Interviewer: The target is shikimate kinase, with this sequence: MNITLIGMAGAGKSAVGRKIAEILDYQFIDIDRIIAVKDSPQKLIDQFGEKHWLAKEARTVLKLKNISNSIISPGGSIIYSPRAMKFLKNISKIIFLDANPFIIKQRININSRGIIGLKIKSFEEVYDERRPLYKKYADIIIESENKNIAEISREILNLIKYK

The starting nanobody, numbered sequentially like the target, is: QVQLQESGGGLVQPGGSLRLSCIASGRTSSIDIMGWFRQVPGKERTFVSGISLSKDRPYYVNSVKGRFTISRDRAKNTVYLQMNSLKPEDTAVYYCAANDPYKPVSYWGQGTQVTVSS

Modelled complex:
């Protein structure tokens, strides 16, 4: 069984994903780290543009063939690619880590995390655009406000064992 | 720079109501979200409620939905938290907070004590 975590930067995808992968003895696949080996996602987006990053993100996801027992953590913009999302739905259970914009801004610097769209939209506008898409693709939605990594991880593990 | 001033805390019996106010002053045009966090001694601050200043969209933690209502008065640069059906577990220092869409820094008030006990 594979699990895909989706949500905004700062929602806790990587930390939760690593914790669940550790507990299940699963592989953790961080799509941003596959793309951005030496440089940050923000630096590569600034250098090569948003369209280039989105294409590379989708292509990297589509190459994940014949994987099992894996936690997949794509970037927050993956939901802009219907083809990548269809692929992920076919190979995994998709879990949306839902956090409000106030909590996300407390956790991260939004201008350095590689958030697509901030050149022409406010963070709130990007958030409002993306949240319906996350909800559309998710099999499970986890509200992450005021929960630590262990609590969110337990909630996910409990929900997936009844499948 | 933005300054936040809370008021309206106090002592109330279980089932009672309080209304918190937060007045923003200074460079307030840069703020996109205002809201409330609360802190019990020895624990981290936790999110309670927030409101988007551009869309008037409220956000609530599940434990307060249906009991608390956040609103704003644009003319007064003030955000309100109406707290109804108060429970002992709502006892905390309540902090007003505000975020700028383009800065990594949040603004915080000094806090107002809310105590719910019989």
């Amino acid at each position: 069984m594979n699990i895909t975590l989706i949500g905004m930067a700062g929602a806790g995808k990587s930390a939760v994903g690593r914790k669940i992968a550790e507990i299940l003895d699963y592989q953790f696949i961080d799509i941003d780290r596959i793309i951005a080996v030496k440089d940050s996602p923000q630096k590569l987006i600034d250098q090569f543009g948003e369209k280039h990053w989105l294409a590379k993100e989708a292509r990297t996801v589509l190459k994940l063939k014949n994987i099992s027992n894996s936690i997949i953590s794509p970037g927050g913009s993956i939901i802009y690619s219907p083809r990548a999302m269809k692929f992920l739905k076919n190979i995994s259970k998709i879990i949306f880590l839902d956090a409000n914009p106030f909590i996300i801004k407390q956790r991260i610097n939004i201008n350095s995390r590689g958030i697509i769209g901030l050149k022409i939209k406010s963070f709130e506008e990007v958030y409002d655009e993306r949240r319906p898409l996350y909800k559309k693709y998710a099999d499970i939605i986890i509200e992450s406000e005021n929960k630590n990594i262990a609590e969110i991880s337990r909630e996910i593990l409990n929900l997936i064992k009844y499948k | 720079q933005v300054q936040l001033q809370e008021s309206g805390g106090g002592l109330v019996q279980p089932g009672g109501s309080l209304r918190l106010s937060c007045i923003a002053s200074g460079r307030t045009s840069s703020i996109d979200i205002m809201g409330w966090f609360r802190q019990v001694p020895g624990k981290e601050r936790t999110f309670v409620s927030g409101i988007s200043l551009s869309k008037d969209r409220p956000y609530y933690v599940n434990s307060v939905k249906g009991r608390f209502t956040i609103s704003r008065d644009r003319a007064k640069n003030t955000v309100y938290l109406q707290m109804n059906s108060l429970k002992p577990e709502d006892t905390a220092v309540y902090y007003c907070a505000a975020n700028d869409p383009y800065k990594p820094v949040s603004y915080w008030g000094q806090g107002t004590q809310v105590t719910v006990s019989s």

The structures are models, so every effect on binding is a prediction rather than a measurement.

Is p.Tyr102Leu, in the binder's CDR3, likely to strengthen binding?

Designer: No, it is probably neutral, so the starting design remains the running best. The tyrosine's backbone hydrogen-bonds to target Asn111, while leucine makes no lasting contact. That bond appears dispensable here.

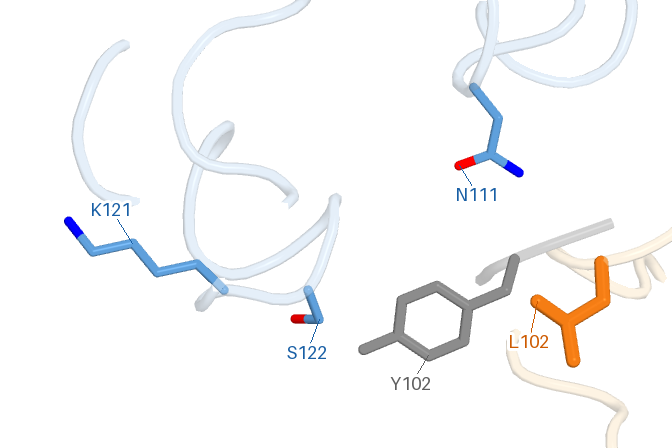
Position 102 in p.Tyr102Leu near target Asn111, with the old side chain gray, the new one orange and target residues blue. The close-ups each come from a single predicted structure, whose polar contacts are dashed; a bond that most other predictions lack is treated as absent in the text.

Interviewer: Is predicted binding impaired by p.Asn99Gln, also in CDR3?

Designer: No, it's preserved, though the mutation isn't kept. Both amides rest against target Phe102 and Lys105. The longer glutamine trades a hydrogen bond to target Gln106 for one to the Phe102 backbone, apparently an even exchange.

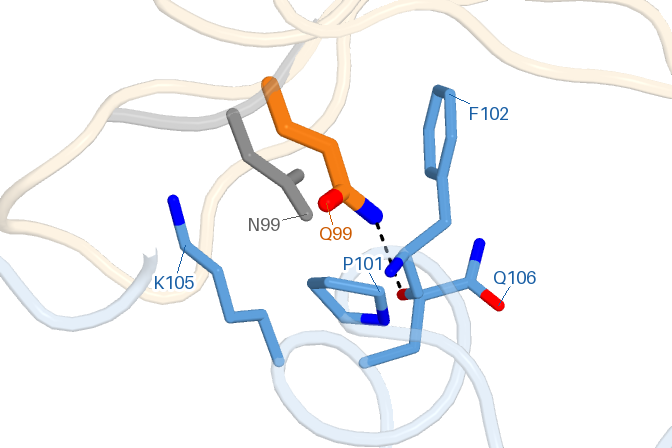
The p.Asn99Gln site with target Phe102, Lys105 and Gln106.

Interviewer: Does the CDR2 variant p.Tyr59Arg outperform the running best in the models?

Designer: No, it underperforms. The tyrosine lies against target Asn100 and Pro101, and with arginine the complex has no reliable pose. A flexible, charged chain may be a poor substitute for a flat ring against proline.

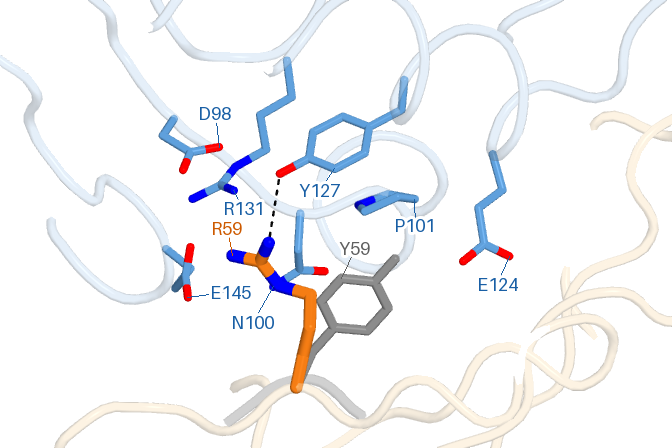
The p.Tyr59Arg site with target Asn100, Pro101 and their neighbors.

Interviewer: Is p.Lys55Thr, in CDR2, likely to strengthen binding?

Designer: Yes, likely, and it becomes the running best. Lysine only grazes target Glu124 and Asp128, whereas the compact threonine sits against Glu125. Binder Ser52 and Tyr59 now press on Glu124, and Arg57 on Asp128, although the Ser52 and Ser54 hydrogen bonds to Glu124 disappear. Closer packing along this acidic helix seems to outweigh a loosely placed positive charge.

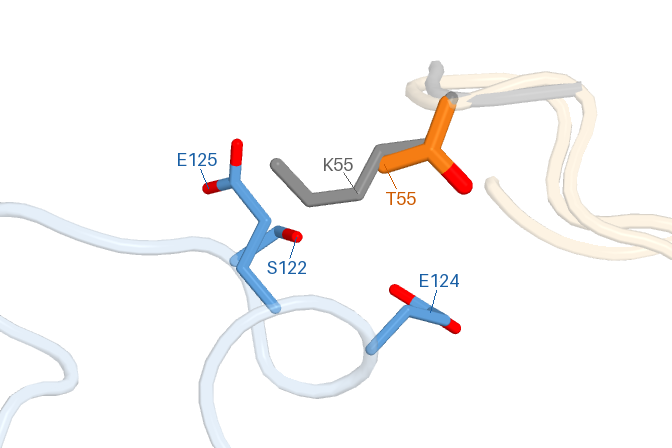
The p.Lys55Thr site with target Ser122, Glu124 and Glu125, the old binder laid onto the new pose.

Interviewer: Is modeled binding impaired by p.Gly35Phe, in CDR1?

Designer: Yes, impaired. Glycine lies just within reach of target Phe102, and the variant has no dependable pose. The added ring probably takes space that the target's own ring needs.

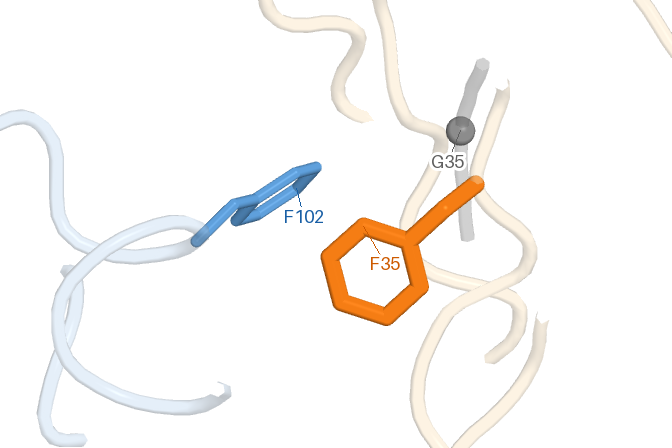
The p.Gly35Phe site with target Phe102.

Interviewer: Is the CDR2 variant p.Ser54Asn predicted to outperform the running best?

Designer: No, they perform alike, so serine stays. It only skims target Ser122 and Glu124. Asparagine hydrogen-bonds to Glu124, but binder Pro101 loses a backbone bond to target Asn111, which may cancel the gain.

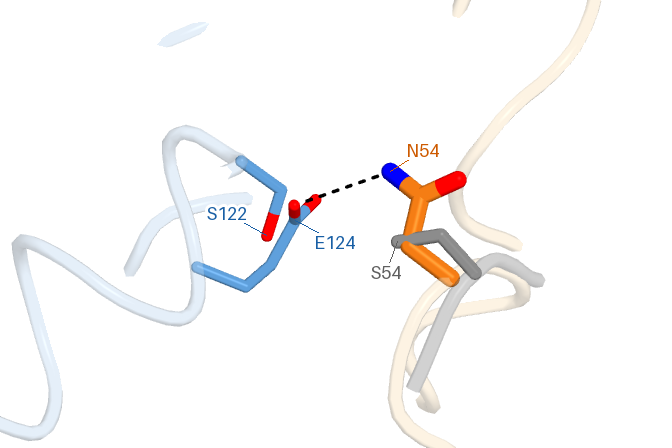
The p.Ser54Asn site with target Ser122 and Glu124.

Interviewer: Is p.Pro101Ala/p.Pro104Ala, in CDR3, likely to strengthen binding?

Designer: No, it is probably neutral, and isn't kept. Binder Pro101 has that backbone bond to Asn111, and Pro104 brushes target residues Lys105 to Ile108. Both alanines make only faint contact, and binder Ser106 loses a hydrogen bond to target Gln106. The loop seems to manage without its rigid prolines.

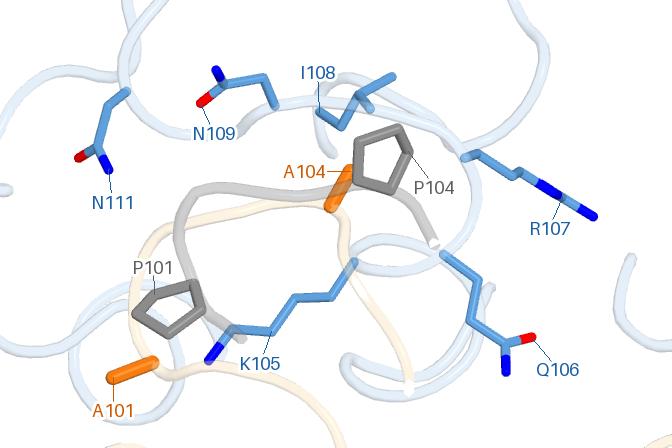
The p.Pro101Ala/p.Pro104Ala sites with target Lys105 to Asn109 and Asn111.

Interviewer: Now that the binder carries Thr55, is predicted binding impaired by p.Asn99Gln?

Designer: Not at all; it's enhanced, and this becomes the running best. Here asparagine packs against target Phe102 and Lys105, while glutamine also reaches Gln106, though binder Thr55 slips off target Glu125. The extra methylene probably helps span the helix face. This mutation was neutral earlier, so its value seems to depend on the surrounding design.

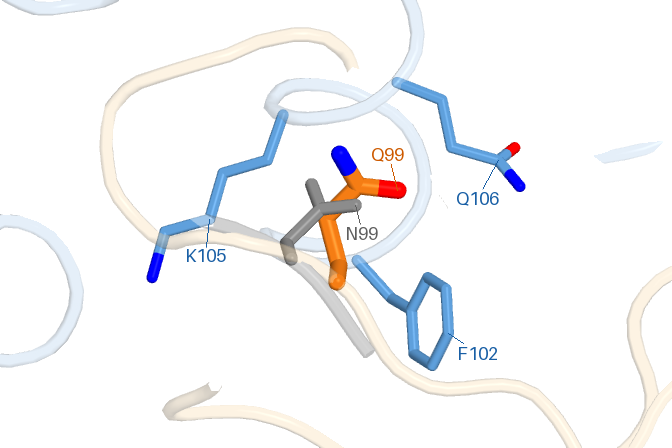
The p.Asn99Gln site with target Phe102, Lys105 and Gln106.

Interviewer: Does the CDR1 variant p.Asp32Glu outperform the running best in the models?

Designer: No, it underperforms badly. Either acid forms a salt bridge with target Lys105 while lying near the like-charged Glu124. But binder Ile33 loses contact with target Pro101, and Gln99 with target Gln106. The longer side chain may nudge its neighbors out of place.

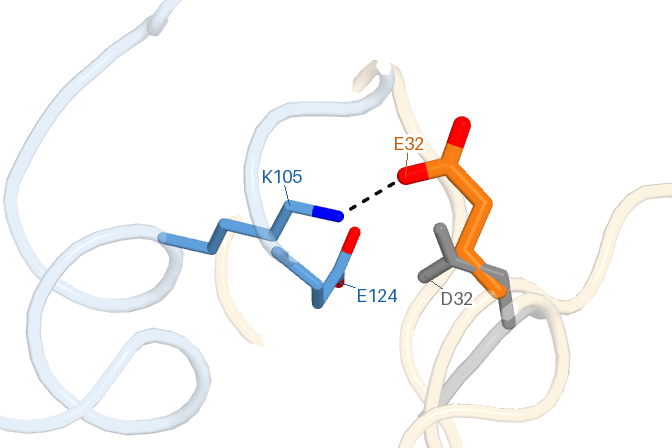
The p.Asp32Glu site with target Lys105 and Glu124.

Interviewer: Is p.Ser54Asp/p.Tyr59Asn, in CDR2, likely to strengthen binding?

Designer: No, it probably weakens it greatly. Originally, Ser54 grazes target Glu124, and Tyr59 rests on target Asn100, Pro101 and Tyr127. The variant has no trustworthy pose. Aspartate could repel Glu124, and asparagine gives up the ring's broad surface, but I can't apportion the blame.

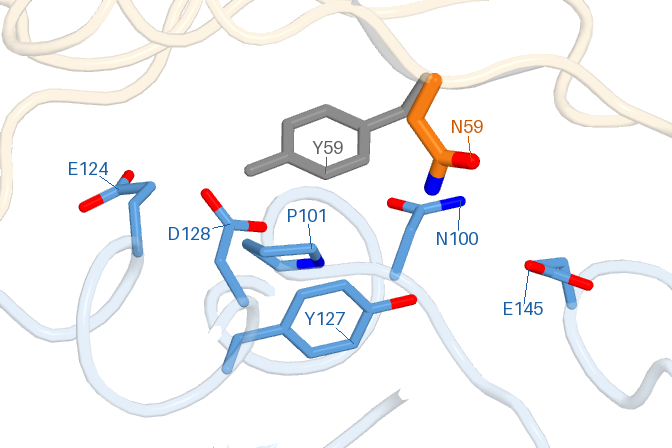
The p.Tyr59Asn site with target Asn100, Pro101 and Tyr127, the variant laid onto the earlier design's pose.

Interviewer: Is modeled binding impaired by p.Pro104Leu, in CDR3?

Designer: No, it's preserved, but proline stays. Proline lightly meets target Lys105 and Gln106, while leucine settles against Ile108. That hydrophobic pairing looks favorable, and binder Asp32 and Pro101 gain packing on Lys105, so the contacts don't explain the lack of improvement.

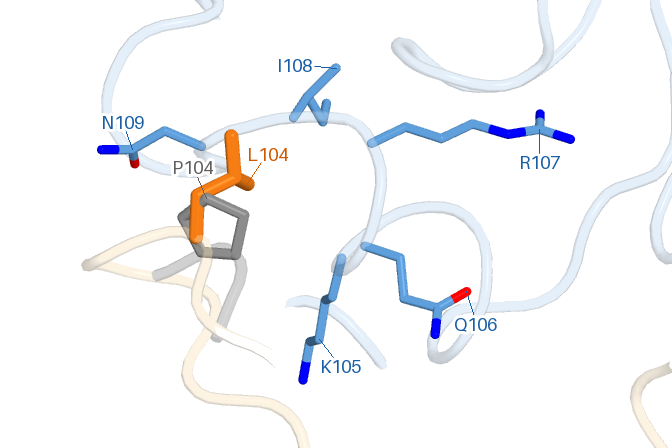
The p.Pro104Leu site with target Lys105 to Asn109.

Interviewer: Is the CDR3 variant p.Tyr102His/p.Ser106Thr predicted to outperform the running best?

Designer: Yes, it outperforms, and both mutations are carried forward. Tyrosine simply leans on target Asn111. Histidine keeps that contact, hydrogen-bonds to Asn111, and bonds through its backbone to target Asn109. Threonine turns serine's glancing contact with target Gln106 into a hydrogen bond. Binder Ser52 also regains its bond to target Glu124. Both new side chains plausibly suit these amide partners, but neither is tested alone.

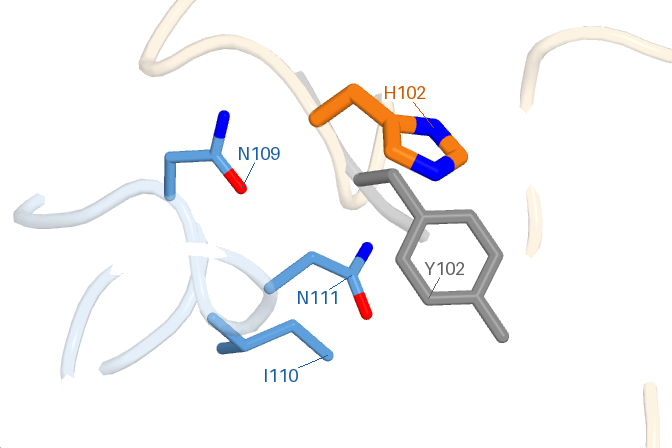
The p.Tyr102His site with target Asn109, Ile110 and Asn111.

Interviewer: Is p.Ile33Phe, in CDR1, likely to strengthen binding?

Designer: No, it probably weakens it sharply. Isoleucine fits against target Pro101 and Phe102. Phenylalanine keeps Phe102 but swaps Pro101 for the charged Glu124, and binder Ser52 and Tyr59 lose their hold on that glutamate. The ring seems too bulky for this spot.

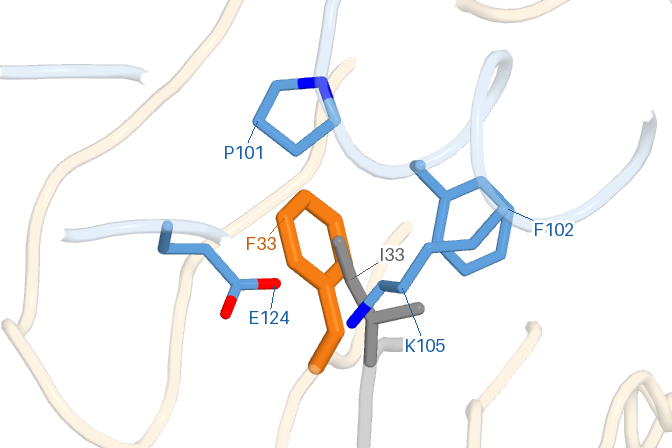
The p.Ile33Phe site with target Pro101, Phe102, Lys105 and Glu124.

Interviewer: With His102 and Thr106 in the binder, is predicted binding impaired by p.Asp32Glu?

Designer: Yes, severely. This time the salt bridge to target Lys105 disappears, while the unfavorable proximity to Glu124 remains. Binder Ser52 and Tyr59 also let go of Glu124. The earlier variant kept the bridge and still suffered, so a length that disturbs the local fit is the likelier common cause.

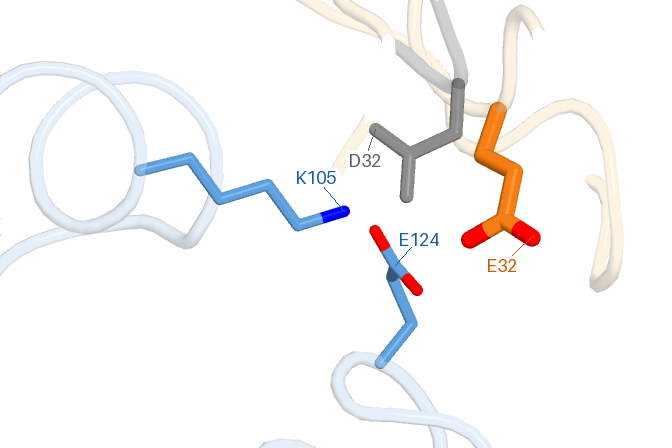
The p.Asp32Glu site with target Lys105 and Glu124.

Interviewer: Does the CDR2 variant p.Ser54Arg outperform the running best in the models?

Designer: No, it falls far short. Serine lies at the edge of target Ser122 and Glu124. Arginine packs against Ser122 but finds no salt bridge, despite the nearby acids. Binder Ile33 loses target Pro101, and Ser52 and Tyr59 lose Glu124. Since asparagine was tolerated, arginine's bulk or charge may be the problem.

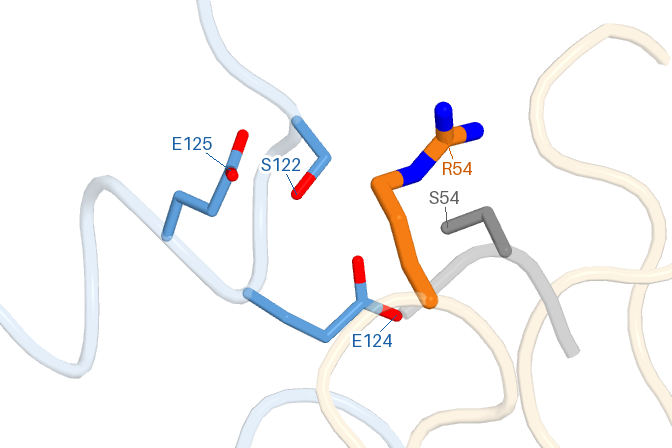
The p.Ser54Arg site with target Ser122, Glu124 and Glu125.

Interviewer: Is p.Lys103Tyr, in CDR3, likely to strengthen binding?

Designer: No, it probably weakens it. The lysine scarcely reaches target Lys105, and tyrosine has no consistent partner. The contacts don't account for this loss, though the loop's shape may change.

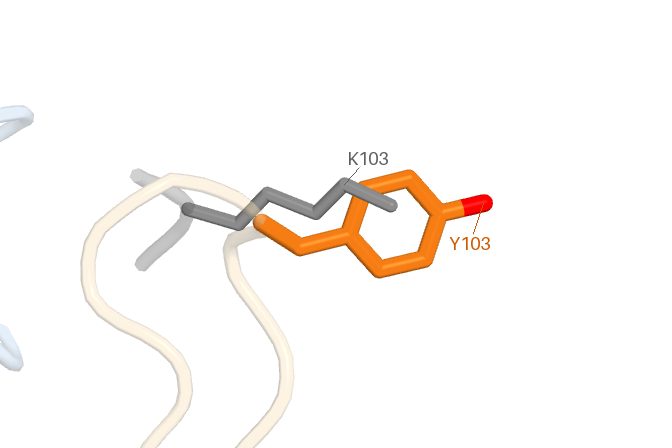
The p.Lys103Tyr site, with no target residue close enough to be drawn.

Interviewer: Is modeled binding impaired by p.Asp32Glu/p.Gly50Ala, in CDR1 and CDR2?

Designer: Yes, impaired. Glutamate again loses the salt bridge to target Lys105. Alanine adds a methyl against target Phe102, where glycine had no steady contact, but binder Phe47 loses that ring and Ile33 loses target Pro101. The decline is smaller than with p.Asp32Glu alone, so alanine may compensate partly, though it is never tested by itself.

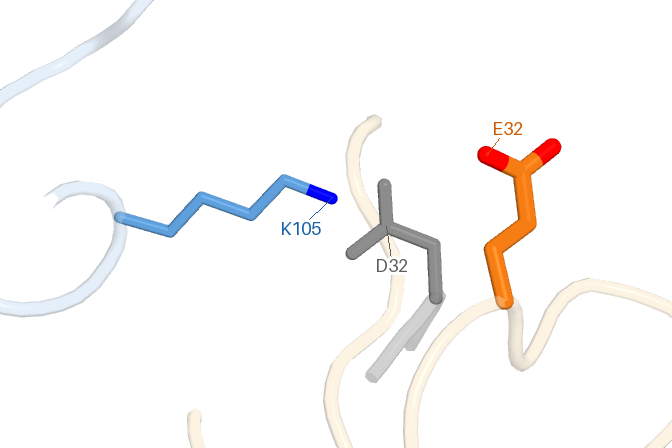
The p.Asp32Glu site with target Lys105.

Interviewer: Which design is best overall?

Designer: The one carrying p.Lys55Thr/p.Asn99Gln/p.Tyr102His/p.Ser106Thr. It is predicted to bind far better than the starting design, with moderate confidence in the modeled interface. Its sequence is: QVQLQESGGGLVQPGGSLRLSCIASGRTSSIDIMGWFRQVPGKERTFVSGISLSTDRPYYVNSVKGRFTISRDRAKNTVYLQMNSLKPEDTAVYYCAAQDPHKPVTYWGQGTQVTVSS

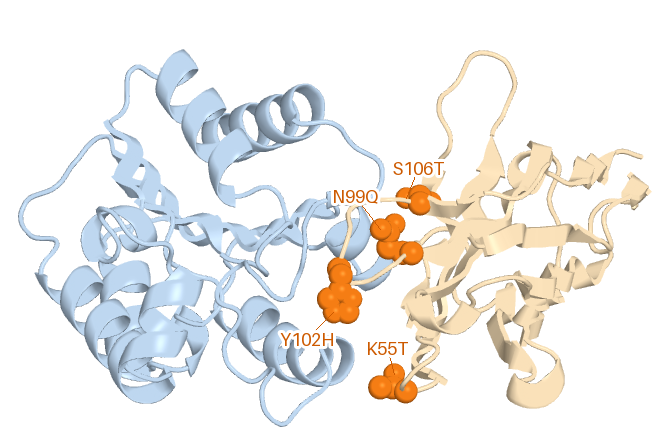
The final complex, with the target pale blue, the binder pale orange and the side chains that differ from the start as orange spheres.

Interviewer: What does this target want from a binder?

Designer: The predictions favor a close, largely hydrophobic fit around target Pro101 and Phe102. Binder Ile33, Phe37, Phe47 and Ala97 surround Phe102, with glycine at 35 apparently leaving room, while the ring of Tyr59 lies on target Asn100 and Pro101.

Around that core, they favor polar side chains of the proper length. Binder Asp32 pairs with target Lys105, and Gln99 spans Phe102, Lys105 and Gln106. Binder His102 and Thr106, supported only as a pair, hydrogen-bond to target Asn109, Asn111 and Gln106. Along the acidic helix, binder Ser52 bonds to Glu124 and Arg57 pairs with Asp128, with compact, uncharged residues favored at 54 and 55.

They disfavor glutamate at binder position 32, phenylalanine at 33 or 35, arginine at 54, tyrosine at 103, and losing the ring at 59. Extra bulk or charge seems to be a poor bargain when it disturbs the existing fit against target Pro101, Phe102 and Glu124.